# Fitting a minibinder to a strand of CinA

An arginine stood out from an exposed strand of the target, offering both a positive tip for polar partners and a long stem for hydrophobic ones. That target was competence/damage-inducible protein CinA from Alphaproteobacteria, and facing it was an 82-residue minibinder. Nothing was measured in a lab: structures and outcomes alike were computed.

Target sequence: MSGRAGAGAREMGTTGDGAMTDTLSPALPADLDRRIHEVMGRICARGYRLATAESCTGGLIASVLTDVPGCAHVFERGFVVYSPEAKREILGVSQLLLDGPGPVSEPVARAMAEGALARSITEMAIAVTGFAGPGGPGDEPGLVHVAVAMHRRPTLHRVARFQDGSRGAVRLGALSVVLELMEAQLEGAPAA

Starting binder: MKTVEVDGYEVEYEEDEENGTLKITATVDLEEEPEVSARYFAFQQLSEIKSKYDNLDLTDSEIDQKKDGSNLIQILTIKLKQ

Predicted starting complex, target first:
Amino acid sequence: MSGRAGAGAREMGTTGDGAMTDTLSPALPADLDRRIHEVMGRICARGYRLATAESCTGGLIASVLTDVPGCAHVFERGFVVYSPEAKREILGVSQLLLDGPGPVSEPVARAMAEGALARSITEMAIAVTGFAGPGGPGDEPGLVHVAVAMHRRPTLHRVARFQDGSRGAVRLGALSVVLELMEAQLEGAPAA
Amino acid sequence: MKTVEVDGYEVEYEEDEENGTLKITATVDLEEEPEVSARYFAFQQLSEIKSKYDNLDLTDSEIDQKKDGSNLIQILTIKLKQ
Repeated sequence: MSGRAGAGAREMGTTGDGAMTDTLSPALPADLDRRIHEVMGRICARGYRLATAESCTGGLIASVLTDVPGCAHVFERGFVVYSPEAKREILGVSQLLLDGPGPVSEPVARAMAEGALARSITEMAIAVTGFAGPGGPGDEPGLVHVAVAMHRRPTLHRVARFQDGSRGAVRLGALSVVLELMEAQLEGAPAA
Repeated sequence: MKTVEVDGYEVEYEEDEENGTLKITATVDLEEEPEVSARYFAFQQLSEIKSKYDNLDLTDSEIDQKKDGSNLIQILTIKLKQ
């Protein structure tokens, strides 16, 4: 098909300065980018929609998942909740959890995912909370909790410890865990 | 203890039948790979090992990723369904 489909030869960024890109500035490793396309394609094929609840990743998960051609409509909404107050006020994470195990913990990650699911019109919600930078006294740099929730299925959780990881490495590691848990939720899940 | 090669990396895996878990250990040589790439590549081993198991339970799992000398070591621990 060479008509409208043949417009692929027409491209942006031919101005000769070389600065324009088709996607957001962080270049992803090629294998990670391929994995994103595969997982999002499976979600799209199921007719699912997706929500995110992010803390330490700062919106990276939402940005990466919406950068998949033909599948951006899968993403329904995202919540970036950097403070404990935002987790409580926006996602309904209980104060008892925030005061007890704390904002970077398994129960809070699960509550964030389930809260995002309940506050969206989606089949799947992802939560990431952790310490991507050095943090304060008592914090464990590189500790990340990821949860993925779906209606009528158990919420999946993983704790990951990226010792001595840079902020970028921790964020990409968190993305990798997100993709694995999303795929795990899809296995055995019905089409929407 | 079993060993496979995944994308050029040595991956070890072992079932702990008493605790009902699978431990997967990936080791990446940081003299051969840049650290950012190494930290990402260590995550790919699950897809290769998953094909050998139909009973993985991912409701709660754990990754520890640390440096040991010139190596990056990732240990993934997953429960096995009964």

The arginine was target R158. The binder's fourth strand ran alongside it, making backbone hydrogen bonds from target H157 to Q163, while its first helix reached target D31, L32, S176 and V177. Each trial made replacements in the working design, the best binder up to that point.

## Where the helix and strand meet the target

Trial 1 made S51K, at a helix position with no lasting target contact. In the prediction, the binder held the target about as firmly as before. Lysine found no steady partner either, and the working design stayed unchanged.

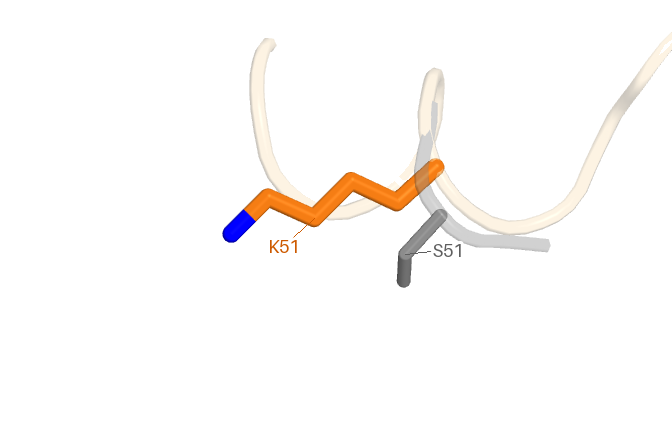
Binder S51K, with no target residue near enough to draw; close-ups show old side chains in gray, new ones in orange and target residues in blue. Only one of the repeated predictions is pictured each time, with dashes for its possible hydrogen bonds; a bond that most other predictions lack is treated as absent in the text.

Trial 2 combined K50H/S51K/D64R/L76F. Binder K50 and D64 had formed salt bridges with target E187 and R161, respectively, while L76, on the fifth strand, grazed target R158. Predicted affinity improved, and all four replacements entered the working design.

Binder F76 now rested against target R158, H50 brushed target R158 and E180, and K51 remained unengaged. Binder R64 lay against target R161 despite their shared charge. An aromatic ring beside arginine may have outweighed the lost salt bridges, but that contribution was not isolated.

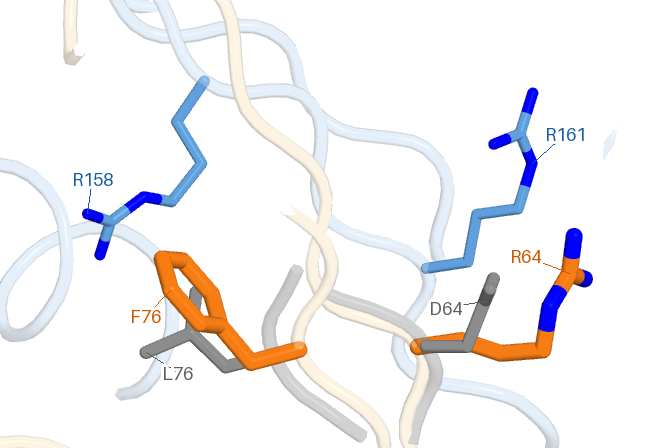
Binder D64R/L76F with target R158 and R161.

Trial 3 tried Q44L/L46W/S61F/E62R. On the helix, Q44 had hydrogen-bonded to target D31, and L46 had skimmed target R158 and E180. On the strand, S61 had hydrogen-bonded to target R158, and E62 had formed a salt bridge with target R161. The prediction was that binding would be severely compromised. No reliable binding arrangement emerged, perhaps because the set removed polar partners, added bulk and put another positive charge near target R161.

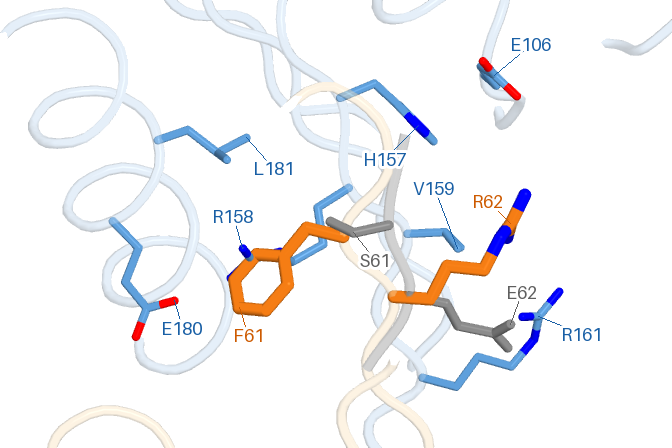
Binder S61F/E62R overlaid on the earlier pose, near target H157, R158, V159 and R161.

Trial 4 made R39K/Q44M/L46V/R64D. Binder R39 had hydrogen-bonded to the backbone of target Q163, while Q44, L46 and R64 had the partners described above. The set amounted to a large downgrade in predicted binding, and the binder's placement became uncertain. Since aspartate at position 64 had been tolerated in the starting design, the helix replacements were the likelier cause.

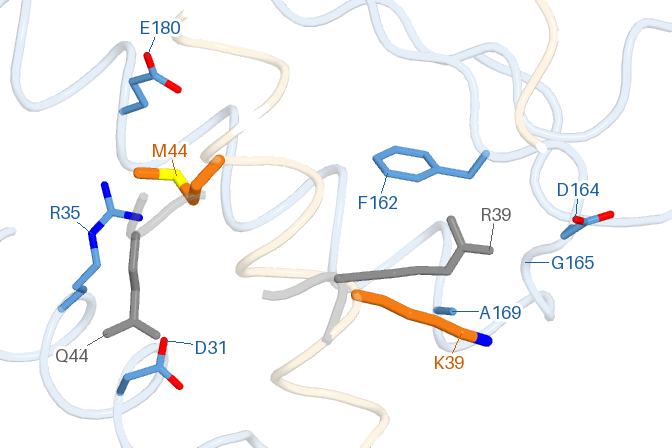
Binder R39K/Q44M near target D31, R35, D164 and A169.

## Along the paired strands

Trial 5 introduced I63T/F76Y. Binder I63 had nestled against target R158 and A160, with F76 also touching that arginine. Relative to the working design, computed affinity decreased sharply.

The contacts alone did not explain this. Binder T63 kept its neighbours and backbone pairing, Y76 added hydrogen bonds to target R158 and E180, and binder T59 and S61 gained contacts too. Possibly the new hydroxyl groups cost more to pull out of water than they repaid.

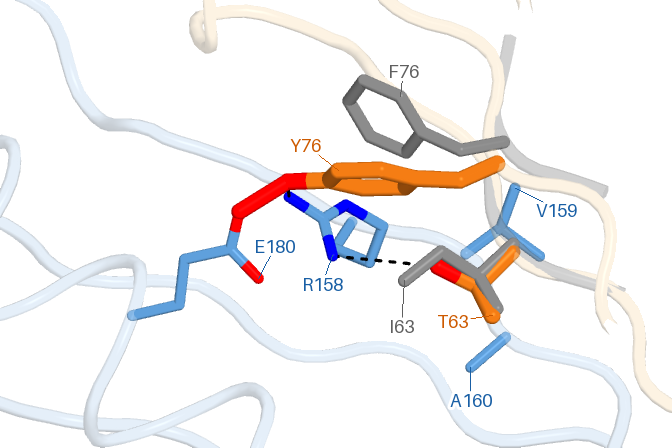
Binder I63T/F76Y with target R158, V159, A160 and E180.

Trial 6 made R64V, replacing the arginine that lay against target R161. With valine, the binder was predicted to hold the target more firmly, and this became the working design. Binder V64 still touched target R161, so the gain plausibly came from keeping contact while removing repulsion. Valine's branched side chain also generally suits a strand.

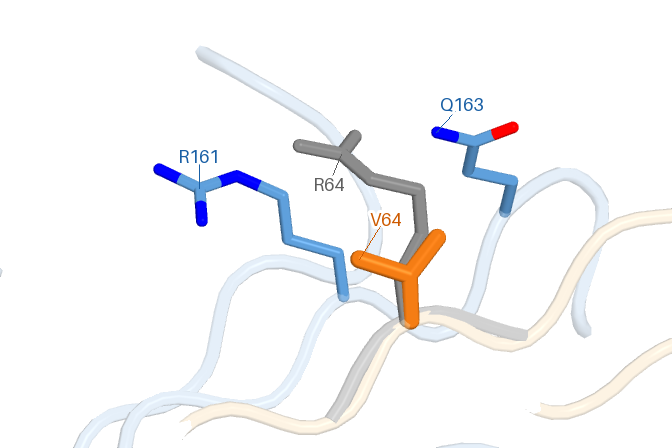
Binder R64V with target R161 and Q163.

Trial 7 combined L46V/D60L/I63T/F76Y. Binder D60 had hydrogen-bonded to target H157 near the similarly charged target E106, and the other three residues had bordered target R158. Predicted affinity showed a steep decline, with no dependable complex to inspect. The set included the unfavorable pair from trial 5, so it revealed little about L46V or D60L.

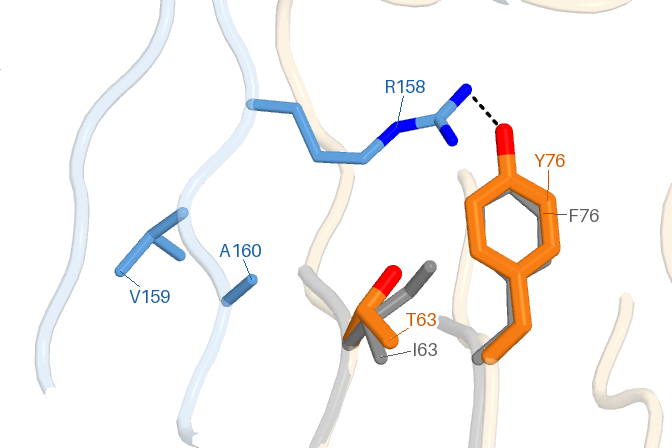
Binder I63T/F76Y with target R158, V159 and A160.

Trial 8 made K66Q, where lysine had leaned on target Q163. Binding, the prediction suggested, would be compromised. Glutamine only grazed that residue, so lysine's longer hydrocarbon stem may have offered a better surface, though its charge could also have mattered.

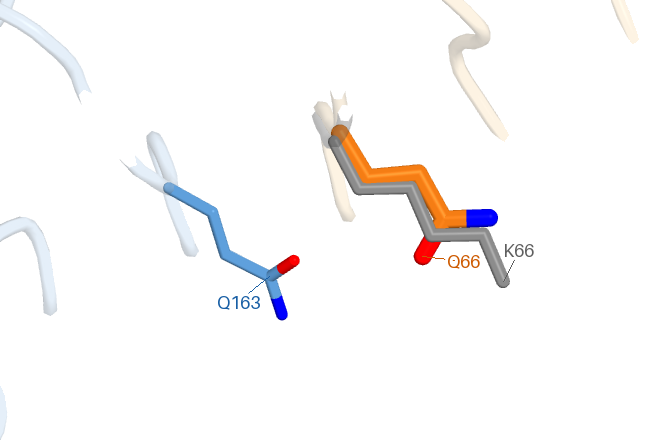
Binder K66Q with target Q163.

## The helix aromatics and the neighbouring strand

Trial 9 tried R39K/Y40I/E62W/I63V. Binder Y40 had covered target D31 and L32 and hydrogen-bonded to the former's backbone. Binder R39, E62 and I63 had engaged target Q163, R161 and R158, respectively. This was a major downgrade to expected binding, and the binder could not be placed reliably. Lost polar bonds and reduced packing could both have contributed.

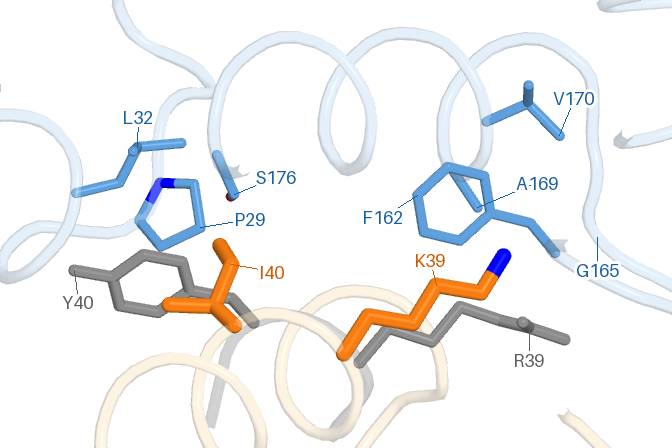
Binder R39K/Y40I overlaid on the earlier pose, near target L32, F162, A169 and S176.

Trial 10 made L46F/E62R/Q65K/K66E. Binder Q65 had rested on target F162, E62 and K66 had met target R161 and Q163, and L46 had made only glancing contact. Modelled affinity fell far below that of the working design. No trustworthy arrangement remained to explain why, although E62R again put a like charge where a salt bridge had been.

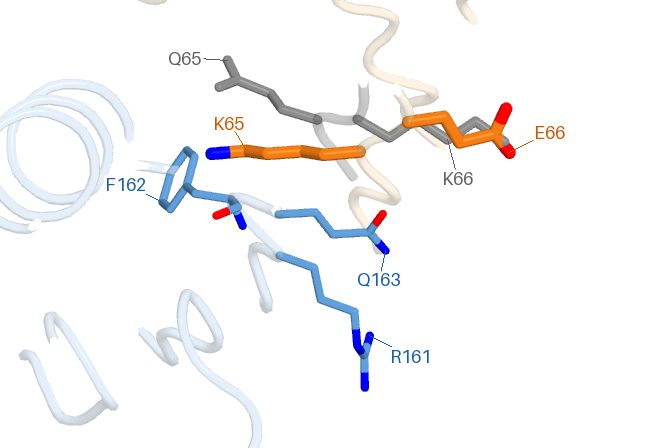
Binder Q65K/K66E overlaid on the earlier pose, near target R161, F162 and Q163.

Trial 11 paired F43M/Q65K. Binder F43 had sat against target F162, S176, V177 and E180, sharing the first of these with binder Q65. With this pair, the binder was predicted to hold the target much less firmly, and its position was unresolved. Disturbing the packing around target F162 was a plausible cause, but neither replacement was tested alone.

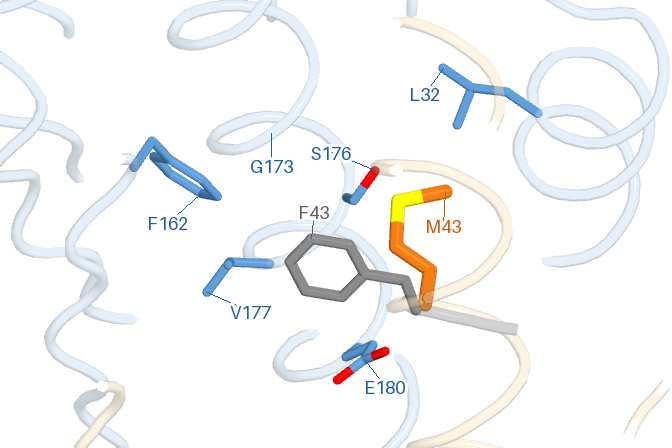
Binder F43M overlaid on the earlier pose, near target F162, S176, V177 and E180.

## The middle of the binder strand

Trial 12 made I63V, shortening the side chain that touched target R158 and A160. Computed affinity declined from that of the working design. Valine preserved those contacts and the backbone bonds to target V159 and R161, suggesting that isoleucine's extra carbon simply filled the space better.

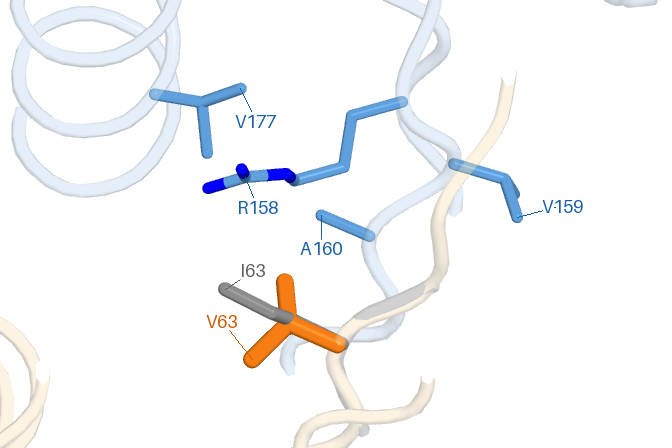
Binder I63V with target R158, V159, A160 and V177.

Trial 13 tried I63S/K67Y, changing the same isoleucine and a lysine that had lain against target D164. By prediction, binding would be badly impaired. The new contacts could not be established. A small, polar serine probably filled position 63 poorly, although K67Y may have shared the blame.

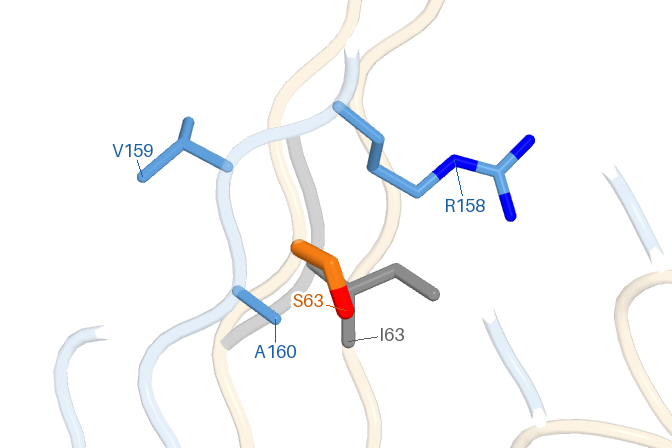
Binder I63S overlaid on the earlier pose, near target R158, V159 and A160.

Trial 14 combined Q44K/L46N/S61W/I63H, replacing a partner of target D31 and three neighbours of target R158. It proved a substantial downgrade to predicted binding, with no convincing fit between the proteins. Tryptophan may have crowded the paired strands, and histidine's polar ring may have been a poor substitute for isoleucine.

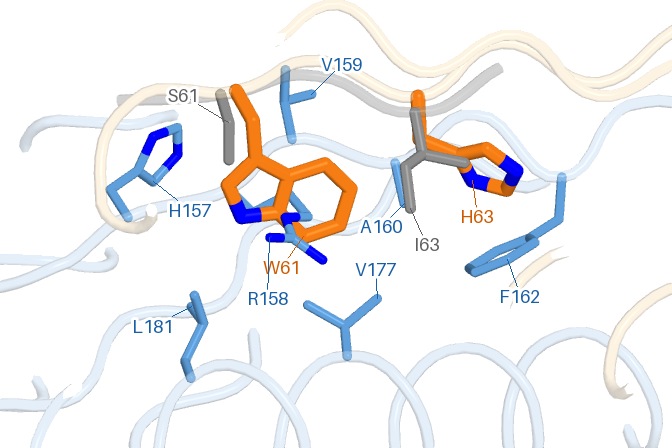
Binder S61W/I63H overlaid on the earlier pose, near target H157, R158, A160 and V177.

## Along the binder helix

Trial 15 made V36L/L46R. Binder V36 had scarcely reached target A169 and L172, and L46 had only skimmed target R158 and E180. Predicted affinity increased, and both replacements joined the working design.

Binder L36 now settled against target A169 and L172, while R46 formed a salt bridge with target E180 despite lying near target R158. Binder R39 gained a hydrogen bond to the backbone of target D164, and Y40 traded its hydrogen bond to target D31 for contact with target S176. Longer reach and charge pairing may both have helped, but their effects were not separated.

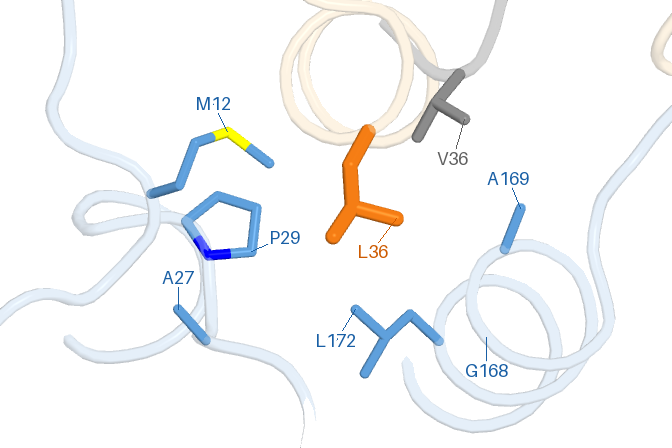
Binder V36L near target P29, G168, A169 and L172.

## The whole interface

The best design came from trial 15 and carried V36L/L46R/K50H/S51K/D64V/L76F relative to the start. Its predicted binding was far better than the starting binder's, and its interface was modelled with confidence.

Final binder: MKTVEVDGYEVEYEEDEENGTLKITATVDLEEEPELSARYFAFQQRSEIHKKYDNLDLTDSEIVQKKDGSNLIQIFTIKLKQ

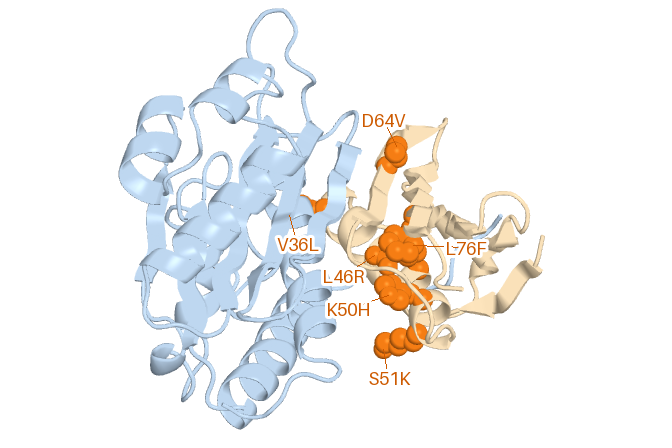
The final complex, with the target in pale blue, the binder in pale orange and side chains changed from the start as orange spheres.

The predictions favored a binder strand paired with target H157 through Q163. Single replacements gave the clearest preferences: isoleucine over valine at binder position 63, valine over arginine at 64, and lysine over glutamine at 66. Grouped replacements gave more tentative support to aromatic F76 beside target R158, hydrophobic L36 against target A169 and L172, and positive R46 facing target E180.

The favored binder also kept aromatic Y40 and F43, hydrogen-bonding R39, Q44 and S61, acidic E62 opposite target R161, and Q65 against target F162. Every set that disturbed these fared much worse in prediction, though none was changed alone. The changes to avoid, on this computed evidence, were a smaller or more polar residue at binder position 63 and, less certainly, a bulky ring at 61 or a positive charge at 62 or 65.